# Designing a minibinder against a WD40 repeat protein

The target was a WD40 repeat domain-containing protein from Planotetraspora silvatica.

Target sequence: MARATLTGHIDGVAAVVFRPDGTVLATVCRDRTARLWDVRSPYTPRPLGILEGHTDWIRGVAFSPDGIALATTSGDKAVRLWDVRSPNRPQQLAALKGHSAWVWGVAFSPDGTTLATAGGDNIVRLWRAAEGG

Starting binder sequence: MPRPTYKLFRKGGVDFVLISYPDGTTELVEFADLSRDEQRRALRDQRNGRRLTPDEQENADALVAWRDARRQ

Predicted structure:
């Protein structure tokens, strides 16, 4: 039996993922939004920020290993990166373009420097932003 | 056999290179952090007129923003 339910999305929820520290949940939806939730209490989850900008269903979601970034993938062919350090006020960092069909899968490398995205164009793309130094 | 392309650009006072590998991998690196060979390749590609496309510019901006967020 569920202890609580998380409501607010107005269409099918396609994926969920926990932030690595377990205190925040990200959900992505056919309503073209992602949402963040404070889940420190299983009995009183609280809505945090809403991530808007995708123009088609969001299909995939991942947190970076340090929990400061979220990646979302969508039928709009874009991969979006979000600064979620303050999850009640998420900020879009940018969109990555290159897939020629919908984008489904997404994952960060364990060291947080590489993002992998998998598209319906039969391509897995790697995106790296090397740390200076 | 295909080789990576190296596209040098400046943003926020820093020289960066967007490296596009034949396998589809895209990498953002500071020019100063590249090896001597890679720096030479980036400068040669610049002399040969290789510039960021509009999509590459957006991707480069995204990768810089992601790097900057981690450095805060």
């Amino acid at each position: 039996m569920a202890r609580a339910t998380l409501t607010g999305h107005i269409d099918g929820v396609a994926a969920v993922v926990f932030r690595p520290d377990g205190t925040v949940l990200a959900t992505v939806c056919r309503d073209r939004t992602a949402r963040l939730w404070d889940v420190r209490s299983p009995y009183t989850p609280r809505p945090l920020g809403i991530l808007e900008g995708h123009t088609d269903w969001i299909r995939g979601v991942a947190f970076s290993p340090d929990g400061i970034a979220l990646a979302t993938t969508s039928g709009d062919k874009a991969v979006r990166l979000w600064d979620v350090r303050s999850p009640n006020r998420p900020q879009q960092l940018a969109a990555l373009k290159g897939h020629s069909a919908w984008v489904w899968g997404v994952a960060f490398s364990p060291d947080g420097t590489t993002l992998a995205t998998a598209g319906g164009d039969n391509i897995v793309r790697l995106w790296r932003a090397a740390e200076g130094g | 056999m295909p080789r990576p392309t190296y596209k040098l650009f400046r943003k926020g006072g820093v020289d960066f290179v967007l490296i596009s590998y034949p396998d589809g991998t895209t990498e953002l690196v500071e020019f100063a952090d590249l090896s001597r060979d890679e720096q030479r390749r980036a400068l040669r590609d610049q002399r040969n007129g290789r510039r960021l496309t509009p999509d590459e510019q957006e991707n480069a901006d995204a990768l810089v923003a992601w790097r900057d967020a981690r450095r805060q």

All structures and binding effects described here were computed, not measured.

1. The first design, N59K in the binder's second helix, ranked lower than the starting sequence. Asparagine had rested against target L96, K97 and W127 and hydrogen bonded to the K97 backbone. Lysine kept only the W127 contact, and binder A65 also lost touch with target L93. A short, neutral amide probably fits here better than a long, positively charged side chain.

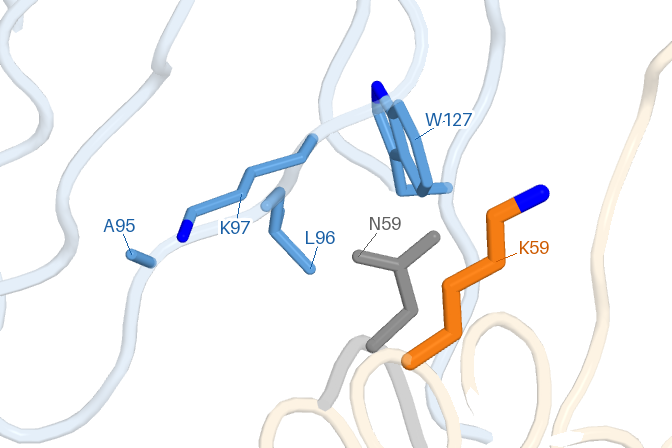
Binder N59K near target L96, K97 and W127, with the old side chain in gray, the new one in orange and target residues in blue. Only one of the repeated predictions is pictured each time, with dashes for its possible hydrogen bonds; the text follows the consensus of the predictions, so the two can differ.

2. With E58S and A65R, both in the second helix, predicted binding improved. Position 58 traded a salt bridge with target K97 for a hydrogen bond to the backbone of target A95. Arginine at 65 kept alanine's contact with target L93 and added a bond to its backbone. Either mutation could have supplied the gain, and both were carried forward in the new parent sequence.

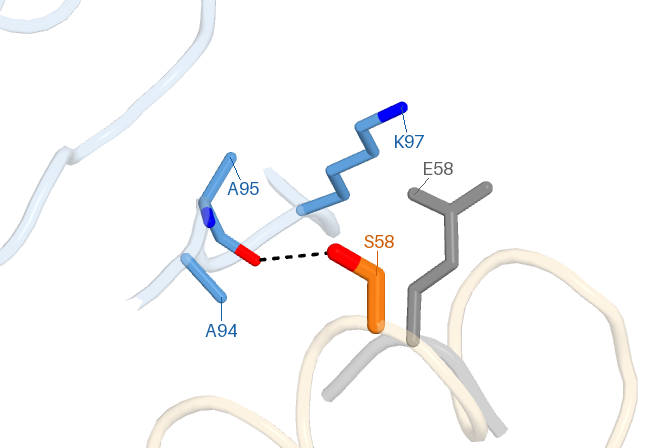
Binder E58S beside target A94, A95 and K97.

3. Combining L28V in the third strand with D33K in a loop reduced predicted binding. Valine preserved the backbone hydrogen bonds to target R128 and A130, but lysine lost aspartate's bond to the backbone of target G133. Binder S58, A62 and L63 also lost contacts, and the two mutations' effects could not be separated.

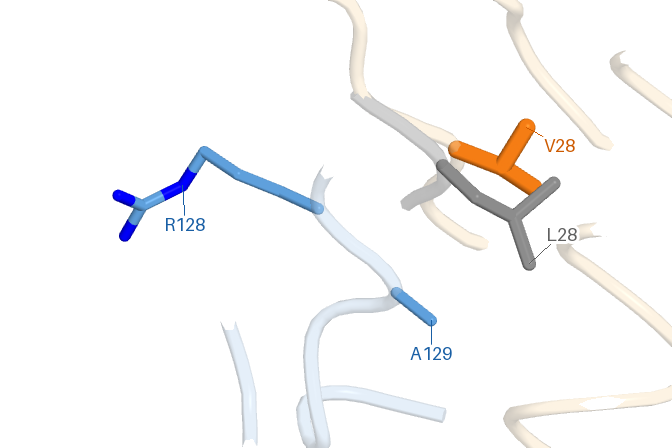
Binder L28V next to target R128 and A129.

4. R70A, late in the second helix, was predicted to be very harmful. Arginine had leaned on target I68, hydrogen bonded to the backbones of target G112 and A129, and formed a salt bridge with target E131. Alanine only grazed I68. It has neither arginine's reach nor its side-chain hydrogen bond donors, which likely explains the large drop.

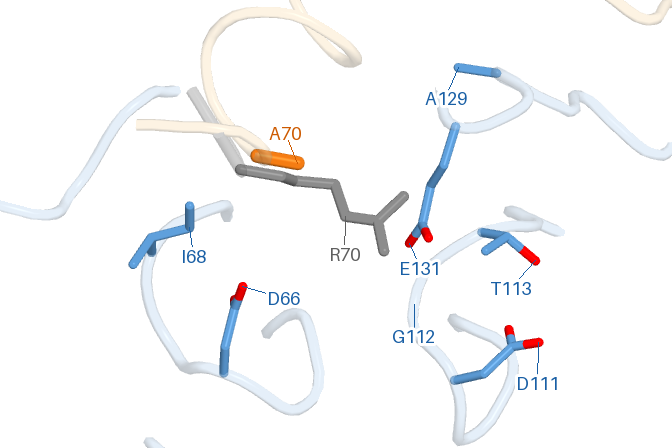
Binder R70A among target I68, G112, A129 and E131.

5. D33I ranked lower than the parent sequence. Isoleucine's side chain cannot accept a hydrogen bond, so the link to the target G133 backbone gave way to faint contact with the target's tail. Binder R70 also lost its bond to target G112. Aspartate thus appeared useful even in this loop.

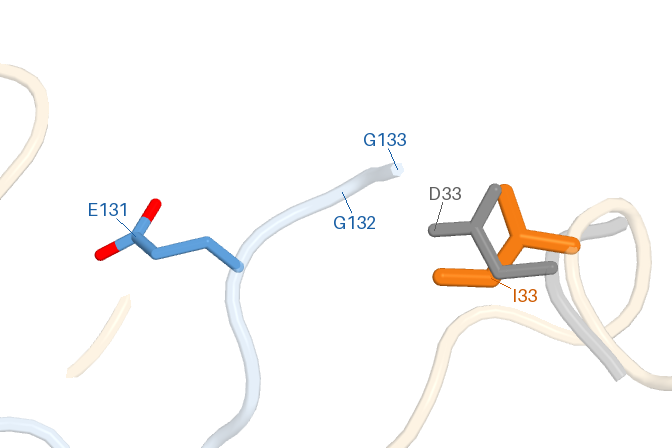
Binder D33I near target E131, G132 and G133.

6. Predicted binding was essentially unchanged by T26L and D61E, and neither was kept. In the third strand, leucine retained threonine's backbone bonds to target L126 and R128 and its contact with target W127. Helix position 61 went from brushing target A94 to making no lasting contact. Binder D55, S58 and N59 lost some interactions, with little apparent cost.

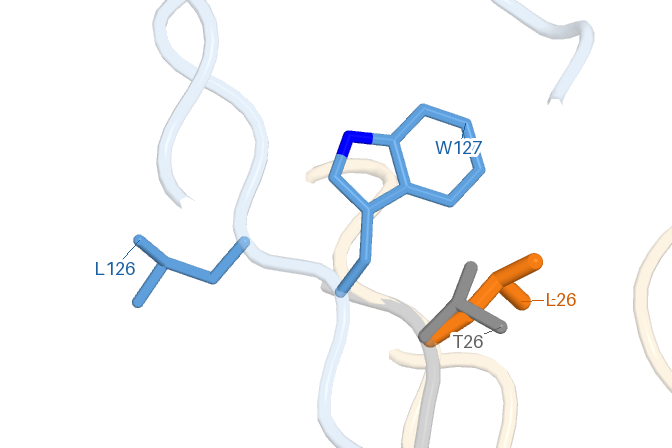
Binder T26L beside target L126 and W127.

7. R65Q was predicted to be helpful and joined the parent sequence. Glutamine still lay against target L93, but its hydrogen bond went to the backbone of target A94 instead of L93. The shorter, neutral side chain may match this stretch of backbone better, although the contacts alone do not show why.

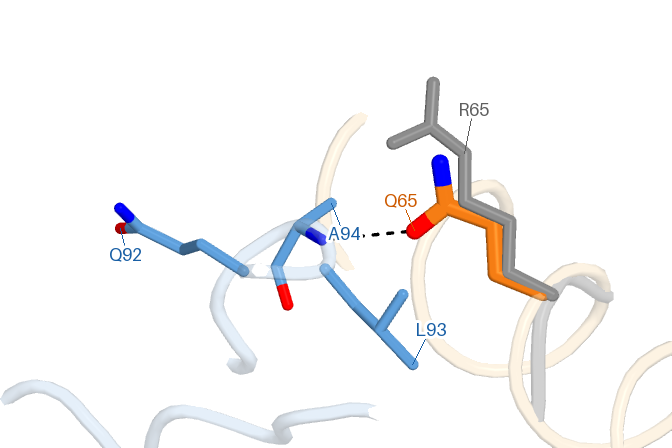
Binder R65Q alongside target Q92, L93 and A94.

8. The design carrying D33N and Q65R ranked lower. Asparagine touched target G132 but lacked the bond to G133. Arginine bonded to the backbones of target Q92 and L93 while giving up A94. Both mutations removed something that earlier designs had favored, so both may have contributed.

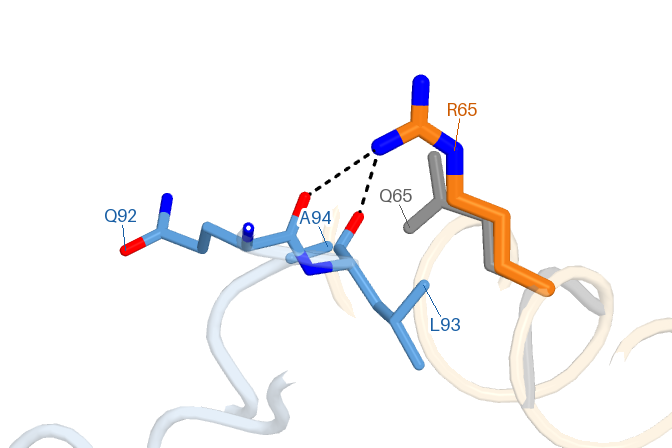
Binder Q65R with target Q92, L93 and A94.

9. Pairing P2S with Q65R reduced predicted binding. Position 2, in the binder's opening loop, had no persistent target contact with either residue. Arginine stayed against target L93, but the bond to target A94 was gone, making Q65R the likelier cause.

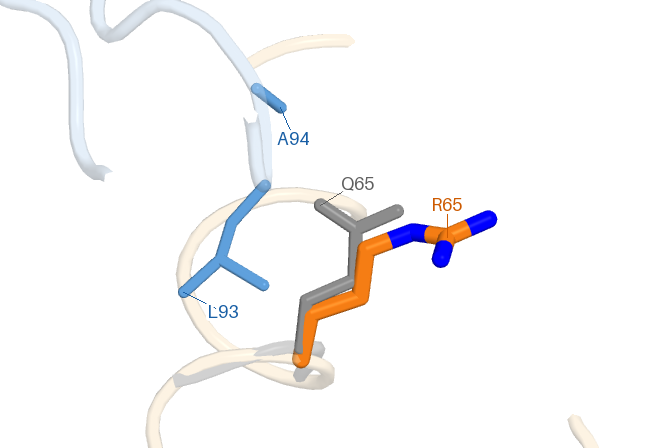
Binder Q65R beside target L93 and A94.

10. V14I together with Q65R was predicted to be harmful. Position 14, in the second strand, stayed clear of the target, while arginine again bonded to target L93 in place of A94. Binder A69 gained a hydrogen bond from its backbone to target R85, but the result still fitted a preference for glutamine at 65.

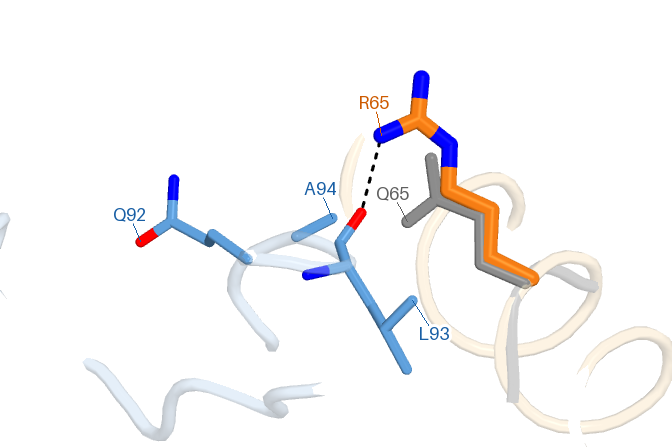
Binder Q65R near target Q92, L93 and A94.

11. N59F and R67H, both in the second helix, ranked far lower, and the binder could no longer be placed reliably on the target. R67 had only skimmed target A129 and A130, whereas N59 had touched target L96 and W127 and bonded to the K97 backbone. Replacing that amide with a bulky, nonpolar ring is the more plausible cause, though it was not tested alone.

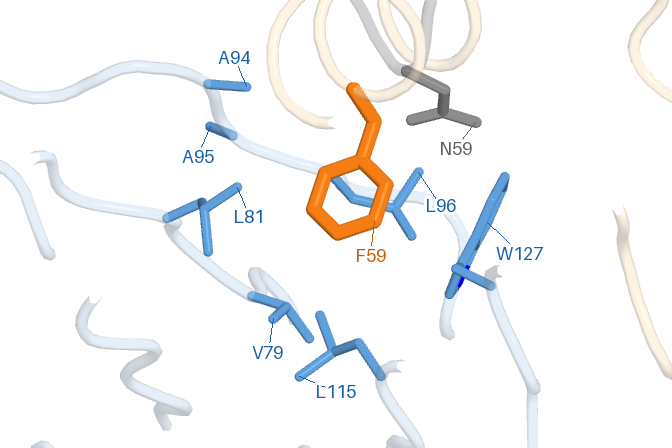
Binder N59F near target A94, A95, L96 and W127.

12. Predicted binding fell sharply with N59V and A62I, again leaving the binding arrangement uncertain. Valine cannot reproduce asparagine's side-chain hydrogen bonding. Alanine at 62, a helical turn away, had sat against target A94 and L96, where isoleucine may be too large. Both new residues also branch close to the backbone, which helices tend to disfavor.

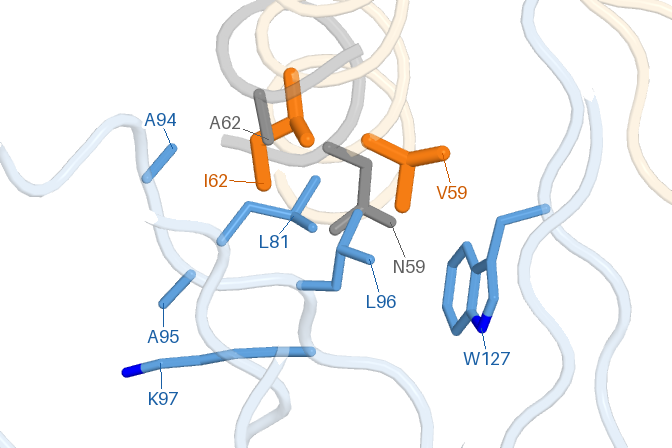
Binder N59V and A62I facing target A94, L96, K97 and W127.

13. V14I with D37S, in the first helix, was predicted to be harmless but brought no clear gain, so the parent sequence stayed. Neither position engaged the target before or after. Binder R71 lost a bond to the backbone of target E131, seemingly without much consequence.

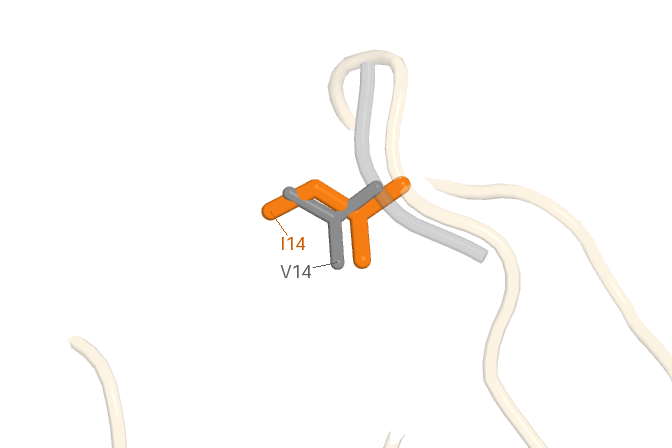
Binder V14I, with no target residue close enough to be drawn.

14. The neighboring strand mutations E27D and L28M ranked lower. Aspartate touched target R128 as glutamate had. Methionine kept the backbone bonds to target R128 and A130 and even added contact with target A129. These contacts do not explain the decline.

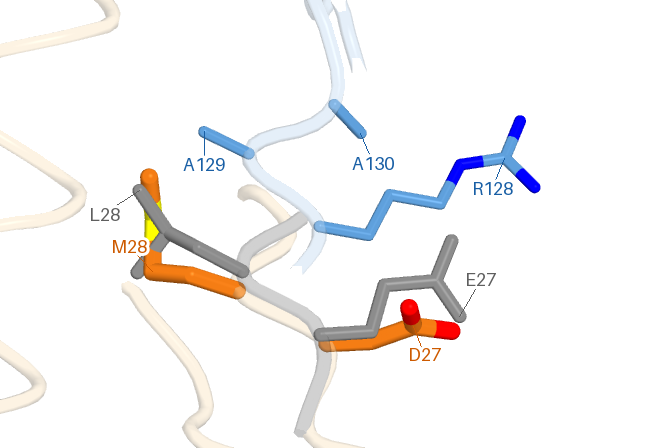
Binder E27D and L28M along target R128, A129 and A130.

15. W66R greatly reduced predicted binding, and no dependable model of the complex emerged. From the second helix, tryptophan had nestled among target L81, F108, T113, T114, L115 and A129. This largely hydrophobic pocket probably needs a broad ring, which a flexible, charged arginine cannot supply.

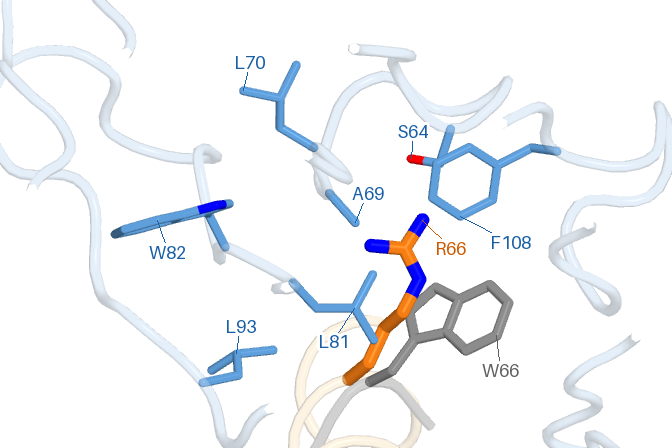
Binder W66R laid onto the earlier design's pose, near target L81, L93 and F108.

16. L28R was predicted to be severely harmful, leaving the binder's position on the target unresolved. Leucine had engaged target R128 and A130 through backbone bonds, which arginine could in principle also make. Its charge or length may have disturbed the strand's local packing, but the contacts give no direct answer.

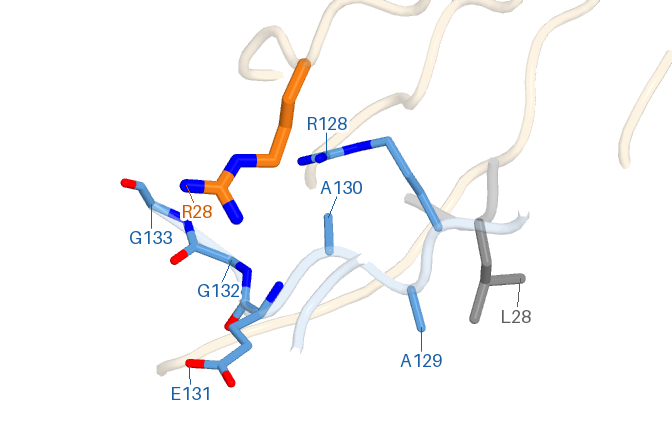
Binder L28R laid onto the earlier design's pose, near target R128 through G133.

17. With V14I and A69I, the design ranked higher, and both mutations entered the parent sequence. Alanine at 69, near the end of the second helix, had hardly reached target I68, D83 and R85, while isoleucine settled against them. The larger side chain probably filled spare room. V14I again made no steady contact, so A69I is the likelier source of the gain, though it was never isolated.

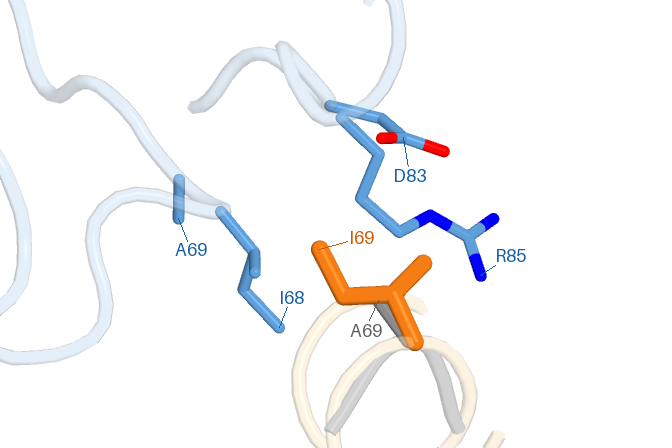
Binder A69I beside target I68, D83 and R85.

18. W66S combined with Q72Y strongly reduced predicted binding. Serine left the tryptophan pocket mostly empty, only brushing target L81 and L93. Tyrosine at the binder's C-terminus lost glutamine's hydrogen bond to target R85. Binder R70 lost packing too, and new contacts from binder L28, E30 and L63 did not compensate. Given the W66R result, losing tryptophan probably mattered most.

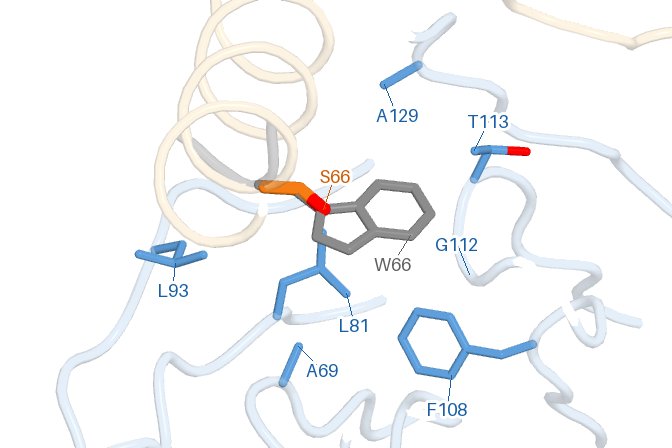
Binder W66S among target L81, F108, T113 and A129.

19. A62S and L63F ranked far lower than the parent sequence. Serine kept alanine's contacts and added a bond to the backbone of target A94. Phenylalanine extended leucine's contacts with target L96 and A129 to include W127 and R128. However, binder N59 lost contact with target W127, and binder R70 lost its bond to target G112. The added bulk may have shifted the helix away from a better fit.

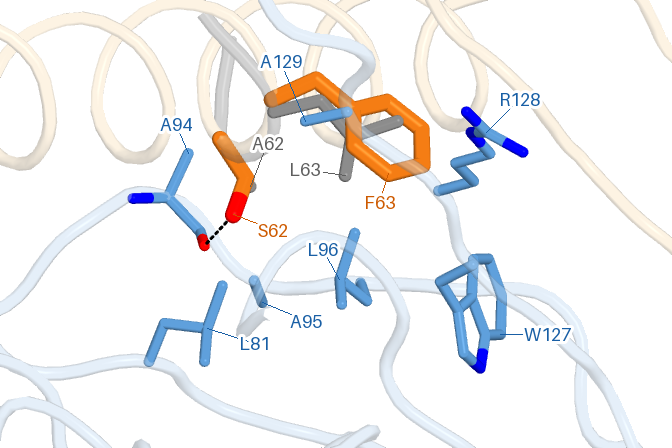
Binder A62S and L63F facing target A94, L96, W127 and A129.

The best design overall came from step 17. It differed from the start by V14I, E58S, A65Q and A69I, ranked far higher, and had a confidently predicted interface.

Final binder sequence: MPRPTYKLFRKGGIDFVLISYPDGTTELVEFADLSRDEQRRALRDQRNGRRLTPDEQSNADALVQWRDIRRQ

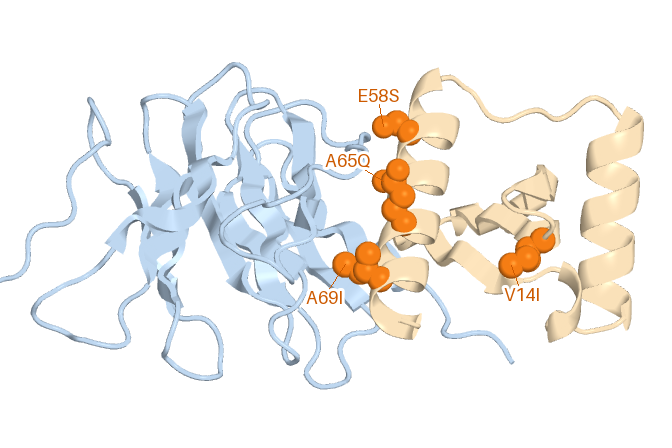
The final complex, with the target in pale blue, the binder in pale orange and side chains that differ from the start as orange spheres.

The predictions favor a binder that pairs a strand with target L126 through A130 and lays a helix beside it. On that helix, they favor tryptophan at 66 for the pocket around target L81, F108 and L115, asparagine at 59 for the target K97 backbone, and arginine at 70 for the target G112 and A129 backbones. Glutamine was preferred to arginine at 65. With less direct support, they also favor serine at 58, isoleucine at 69, and a compact alanine and leucine at 62 and 63.

Outside the helix, they favor keeping binder E27 and L28 in the strand and D33 near the target's tail, while position 26 appeared to accept threonine or leucine. They argue against a positive charge at binder positions 28, 59 or 66, against shrinking W66 or R70, and against crowding the middle of the helix, where added contacts did not guarantee better predicted binding.